Replacements in a minibinder against a Mikania micrantha GAF domain-containing protein

The target was a GAF domain-containing protein from Mikania micrantha.

Target sequence: MNSEGIENIINEFIYEKGSALFQCWQYKLDQGNPSLTVEGQPFRFYKKCKGLERYRTNCLTNDESQQYLLDGLPAEERIAYQRTSSDPNQAMGLLVVPVYKGTRLVGFIELTTHKPKKDYDDEFLRLSSLLKREGFATKGLTV

Starting minibinder: LTEADREEQRRRVRRGLREQPAELAAAFERVTTREEADDLLGPVVGYEFLLRKAALGTGVEATEEEREFVRAMKAALRARR

This is the structural model for those sequences.
């Protein structure tokens, strides 16, 4: 993903409703093998907390595409990965936004909030505007 | 967040994801080149990623139909390469 435009976005995106993590997932296609990784990509904590730091560490150590490809057993292989989200007292909210350059998917931006919100419409609109300014497009799917 | 809020969130997430398979299938029918297959593989993997994130954020797991669709699309696109 073009890091200069993304770094401009991350520096201008403000979140003041509590602890949050802004992460970038780079999509790569290597000889027909897709992958998504946050490694080496820009990120920002808004008011760090232990839960969000643990979540980022999990994202760095897990290859999301590898988990989807293992033996066609995606549900059972997610048990260990779900530990951070299955505790009602540690449940977090997510906004996940696809990022395109032209017609090509280049990755996703993920905003993870320690306290889940009812919706992320305001955050999505602000992020979409910043993406468009930097020459990216999005298909708005919010969580 | 109340239980009513969580139920509404689940409904919005499911509604947002429901249209993806039909759009991906329509795009697949138009694929004629390796480059086009590579270009569509990204959105398919993206749909899979979104299903996982939706499960993580709401607790609503992907259905067997959704998982099978992803597997079938990946296999079909790899065969077109």

Every structure and outcome here is a computational prediction, not a laboratory measurement.

1. With E61→R, predicted affinity rose, and this became the running best. Neither side chain at this binder loop position held a steady target contact, so the local picture offered no explanation. The pose shifted, however, bringing binder Q20 against target L141 and binder L50 against target V143.

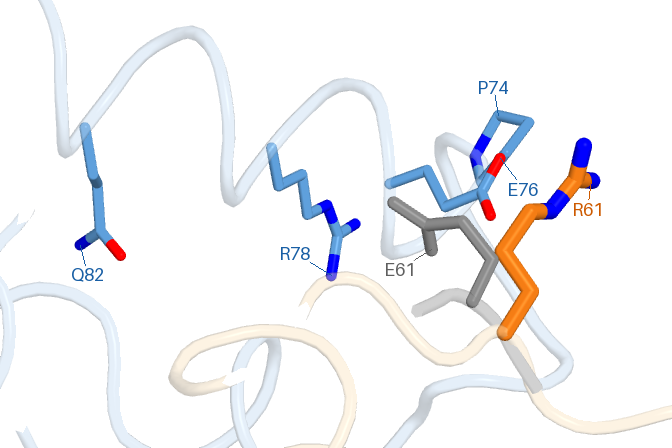
E61→R with target P74, E76, R78 and Q82; close-ups show old side chains in gray, new ones in orange and target residues in blue. Here and below, any dashes link polar atoms that lie close in one sampled model; only those that persist from model to model count as bonds in the text.

2. The replacements L56→V/G57→P/R61→K were predicted to underperform the running best. In helix 2, L56 had rested against target Y55 and L94, whereas the shorter valine reached neither, and the pose moved. Proline may also have strained the helix, while position 61 still had no partner.

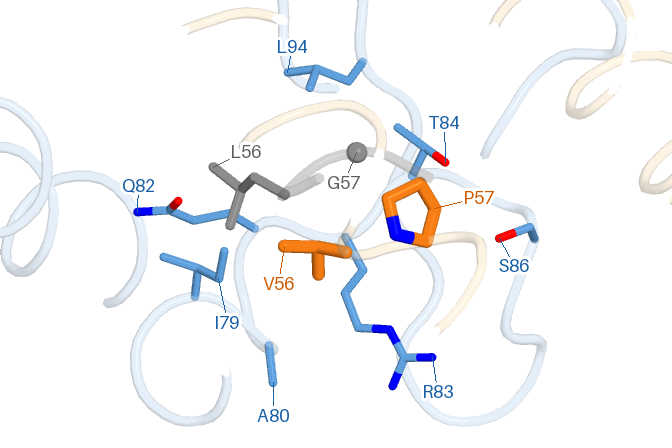
L56→V/G57→P with target I79, R83 and L94.

3. Computed affinity after E66→Q stood about level with the running best. Neither residue at this helix 3 position engaged the target, which probably made the charge dispensable. The replacement was not kept.

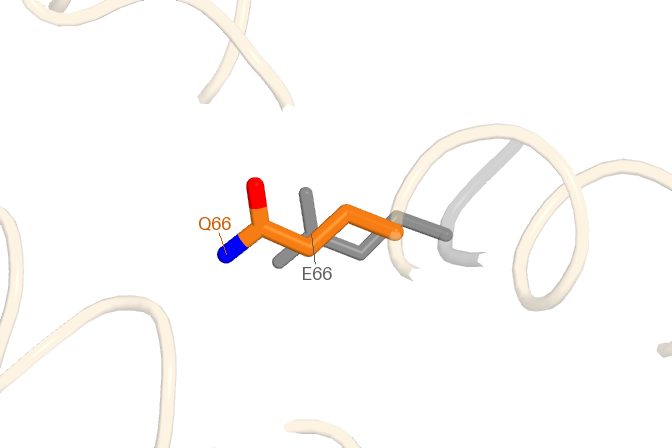
E66→Q, with no target residue close enough to draw.

4. For Q20→E, predicted binding showed no clear movement. This helix 1 position stayed against target L141 and added a salt bridge to target K139. An exposed ion pair may barely repay the cost of shedding water. Q20 was retained.

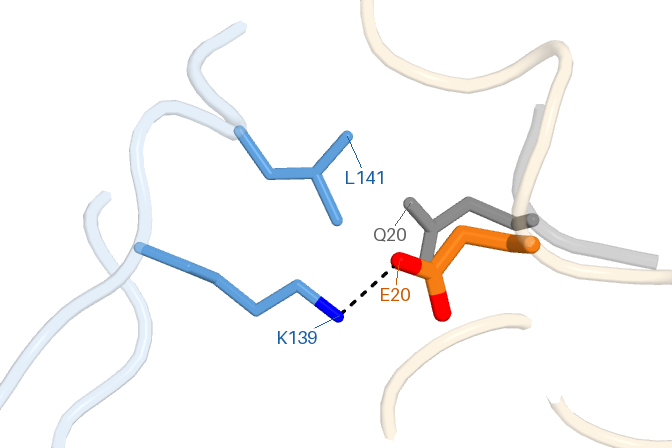
Q20→E with target K139 and L141.

5. With E48→K/A54→G, predicted affinity fell sharply. The original helix 2 residues had only grazed target L70 and V143, respectively. The variant could not be placed reliably on the target, so any explanation was tentative: the charge reversal may have been unfavorable, or glycine may have loosened the helix.

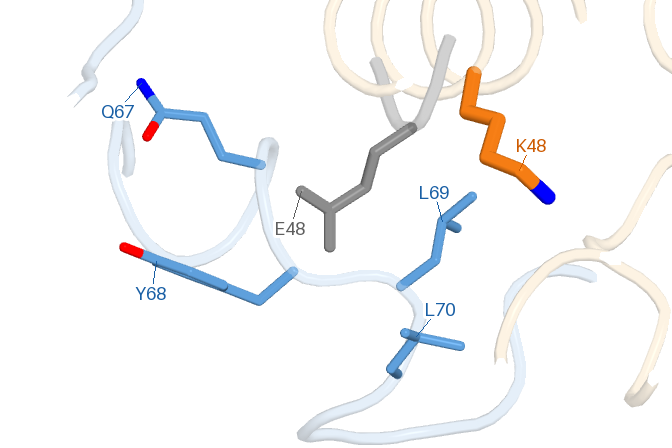
E48→K, laid onto the earlier design's pose, with target Q67, Y68, L69 and L70.

6. The single replacement R12→Y was predicted to trail the running best by a wide margin. Arginine in helix 1 had formed a salt bridge with target D121, which neutral tyrosine merely brushed. The pose shifted, and binder L1 and Q9 lost contacts with target K117 and K118, respectively. The ion pair appeared to anchor this end of the binder.

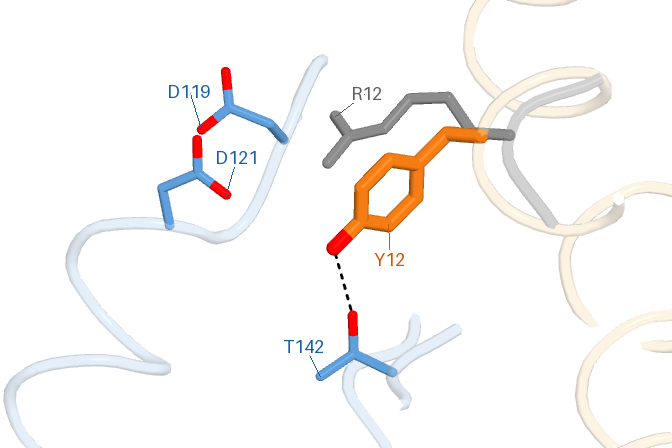
R12→Y with target D119, D121 and T142.

7. Modelled affinity after Q20→D/A37→R/R61→E stood far below the running best. The short aspartate lost target L141, which both glutamine and glutamate had reached, and binder L17 lost it too as the pose changed. Positions 37 and 61 had no steady contacts, although undoing step 1 may have contributed.

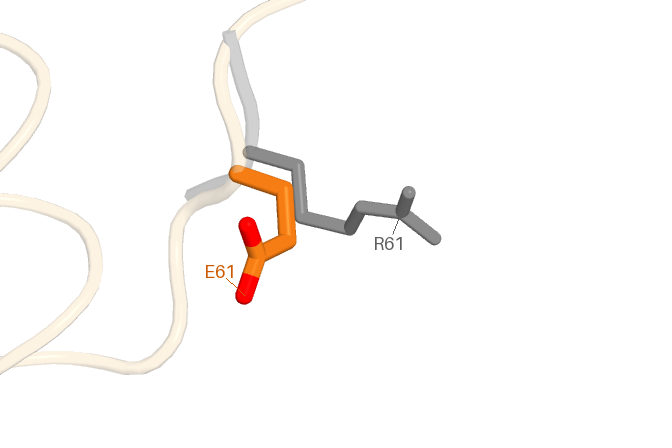
R61→E, with the old binder laid onto the new pose and no target residue close enough to draw.

8. For A37→I/G42→A/A55→Q, predicted binding moved upward, giving a new running best. All three lay in helix 2, but only position 42 touched the target: glycine's backbone hydrogen bond to Y27 gave way to alanine nestling against Y27 and L105. Binder E35 also gained a salt bridge to target R104. A methyl group could both fill space and steady the helix, though its contribution was not isolated.

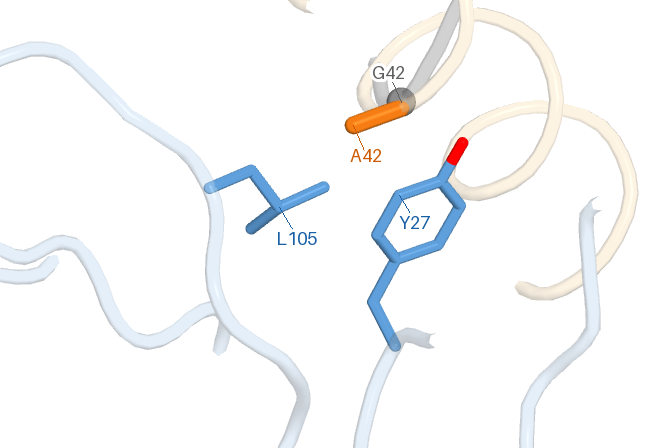
G42→A with target Y27 and L105.

9. With D38→E/E48→V/R52→E, computed affinity dropped steeply. In helix 2, position 38 lost target L29, and position 52 lost target L69, which V48 picked up. Binder E35 and D39 both lost their salt bridges to target R104. Those losses plausibly outweighed the new hydrophobic contacts, but no single replacement could be blamed.

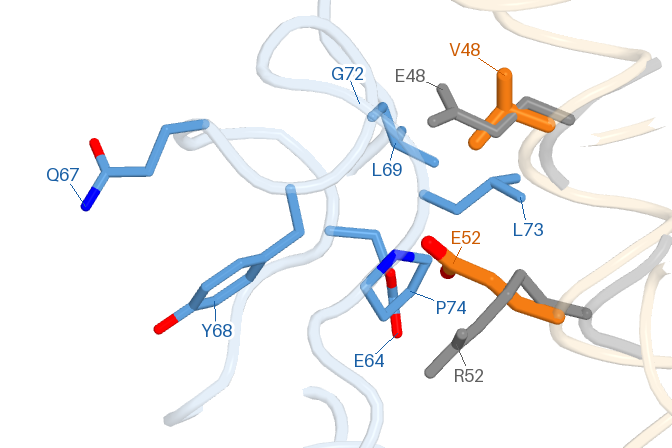
R52→E/E48→V with target E64, Q67, Y68 and L69.

10. The set Q9→P/R52→Y/A54→E fell well short of the running best in predicted binding. Q9 had hydrogen-bonded to the backbone of target K117 and K118; proline could not, and may have bent helix 1. The pose shifted, and binder L1 left the same loop. Y52 gave up target L69, while E54 put a charge against nonpolar target V143.

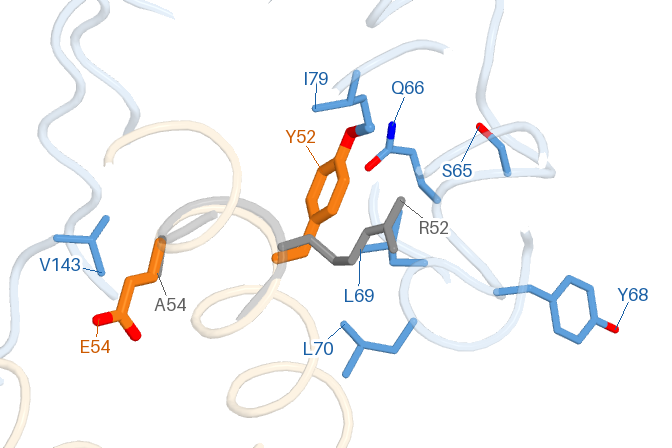
R52→Y/A54→E with target Y68, L69, I79 and V143.

11. Expected affinity after K53→I/R71→K/R78→Q stood below the running best. K53 in helix 2 had laid its aliphatic stem against target W25 and V96, with its amine bonding to target Y55 and E110. Isoleucine found target L94, V96 and V143 but lost both polar links, the likeliest cost. In helix 3, K71 made no contact, and Q78 gained a hydrogen bond to the backbone of target G32.

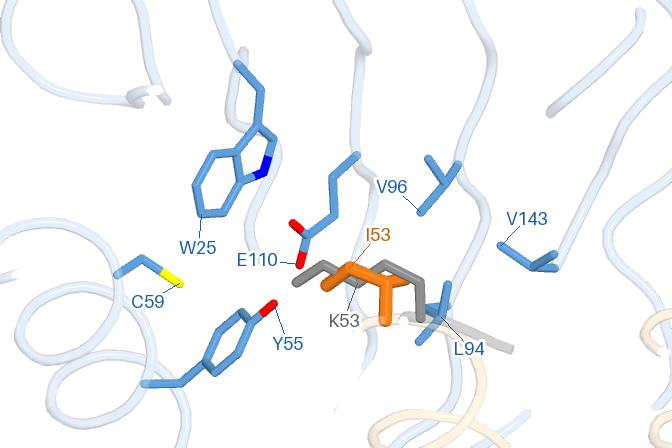
K53→I with target W25, Y55, L94, V96 and E110.

12. For P43→D/R78→L, the predicted direction was upward, and both replacements entered the running best. Proline had skimmed target L105, whereas aspartate hydrogen-bonded to target Y100. L78 lightly touched target G32 and P34. The pose adjusted, adding contacts from binder L41 to target L29 and binder F49 to target V96. Removing a proline from helix 2 may itself have helped.

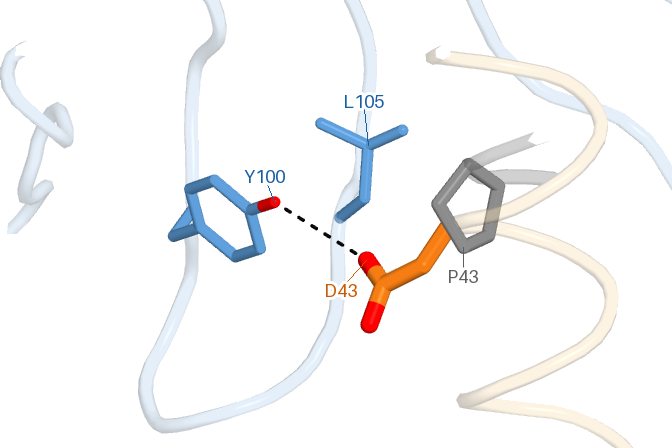
P43→D with target Y100 and L105.

13. With Q9→V/A42→G/L50→I, predicted affinity declined. V9 touched target K118 but lacked glutamine's hydrogen bonds, and G42 only brushed target Y27. In helix 2, branched isoleucine kept target F108 and L141 but lost V96 and V143, suggesting that leucine's shape fitted this hydrophobic patch better. Any of the three could have contributed.

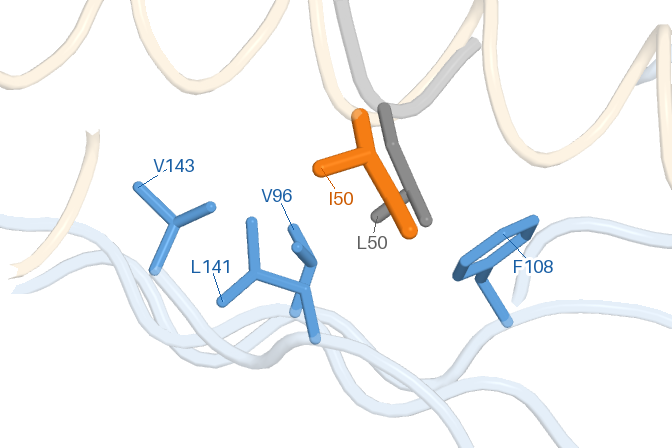
L50→I with target V96, F108, L141 and V143.

14. On its own, F49→V underperformed the running best in computed binding. The phenyl ring in helix 2 had spanned target W25, L36, V96 and F108, while valine reached only L36 and F108. The smaller side chain apparently left this nonpolar pocket underfilled.

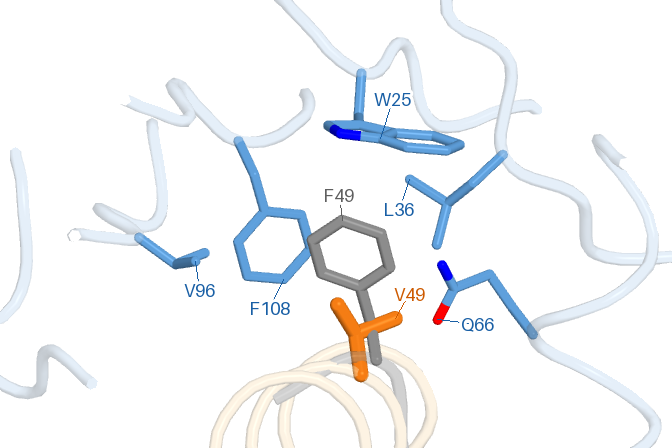
F49→V with target W25, L36, V96 and F108.

15. Predicted affinity after R12→L/G46→K/Q55→E stood far beneath the running best. Leucine forfeited the salt bridge to target D121, echoing step 6. In helix 2, K46 gained contacts with target P98, Y100 and F108, but its bulk where glycine had sat may have driven the accompanying pose shift. E55 lost a faint contact with target R78.

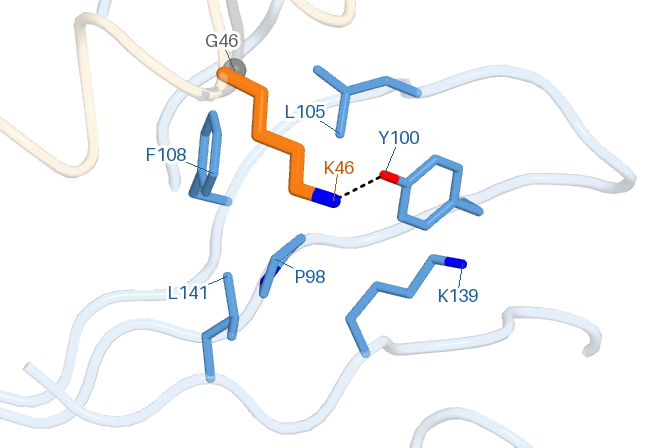
G46→K with target P98, Y100, L105 and F108.

16. For P21→H/Q55→P/M73→A, modelled binding stayed about the same, and the set was not kept. Binder positions 21 and 73 had no steady contacts before or after, and position 55 lost only its glancing touch on target R78. Even proline seemed tolerable this close to the end of helix 2.

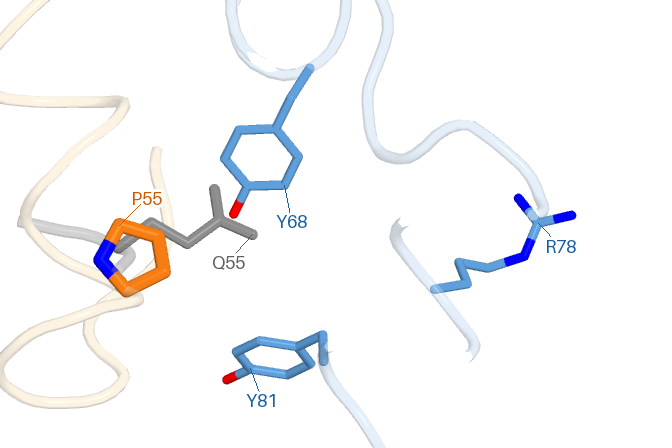
Q55→P with target Y68, R78 and Y81.

17. With D43→G, predicted affinity stayed roughly where it was, and D43 remained. The hydrogen bond to target Y100 disappeared at no evident cost. The gain in step 12 therefore probably owed more to removing proline, or to L78, than to that bond.

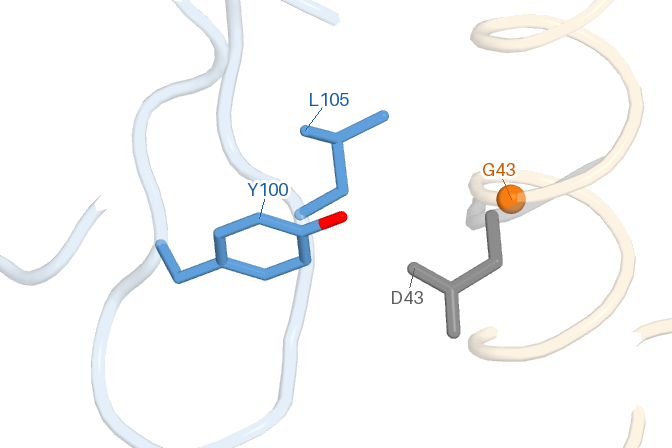
D43→G with target Y100 and L105.

The best design overall came from step 12 and carried A37→I/G42→A/P43→D/A55→Q/E61→R/R78→L. Its interface was confidently modelled, and its predicted binding was far better than that of the starting design.

Final sequence: LTEADREEQRRRVRRGLREQPAELAAAFERVTTREEIDDLLADVVGYEFLLRKAQLGTGVRATEEEREFVRAMKAALLARR

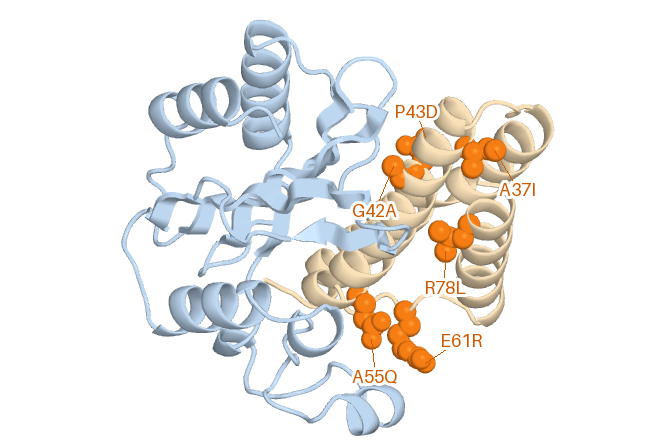
The final complex, with the target in pale blue, the binder in pale orange and side chains that differ from the start as orange spheres.

For this target, the predictions favored a hydrophobic face on binder helix 2, held in place by a few polar links. The clearest evidence, from single replacements, was for a large aromatic at binder 49 in the target's W25/L36/V96/F108 pocket, and for arginine at binder 12 opposite target D121. Arginine also beat glutamate at binder 61, without a direct contact to explain it.

Grouped replacements gave weaker support to leucine at binder 50 against target V96, F108, L141 and V143, lysine at 53 reaching target Y55 and E110, and leucine at 56 beside target Y55. They also pointed to glutamine at binder 9 for the target's K117/K118 backbone, alanine at 42 against target Y27, and acidic residues at 35 and 39 near target R104.

The predictions argued against shrinking the hydrophobic anchors or trading the polar anchors for nonpolar side chains. More tentatively, they disfavored proline at binder 9 or 43, bulk at 46, and replacing E48, R52 or A54. An extra polar contact at the rim, such as those to target K139 or Y100, brought little predicted benefit by itself.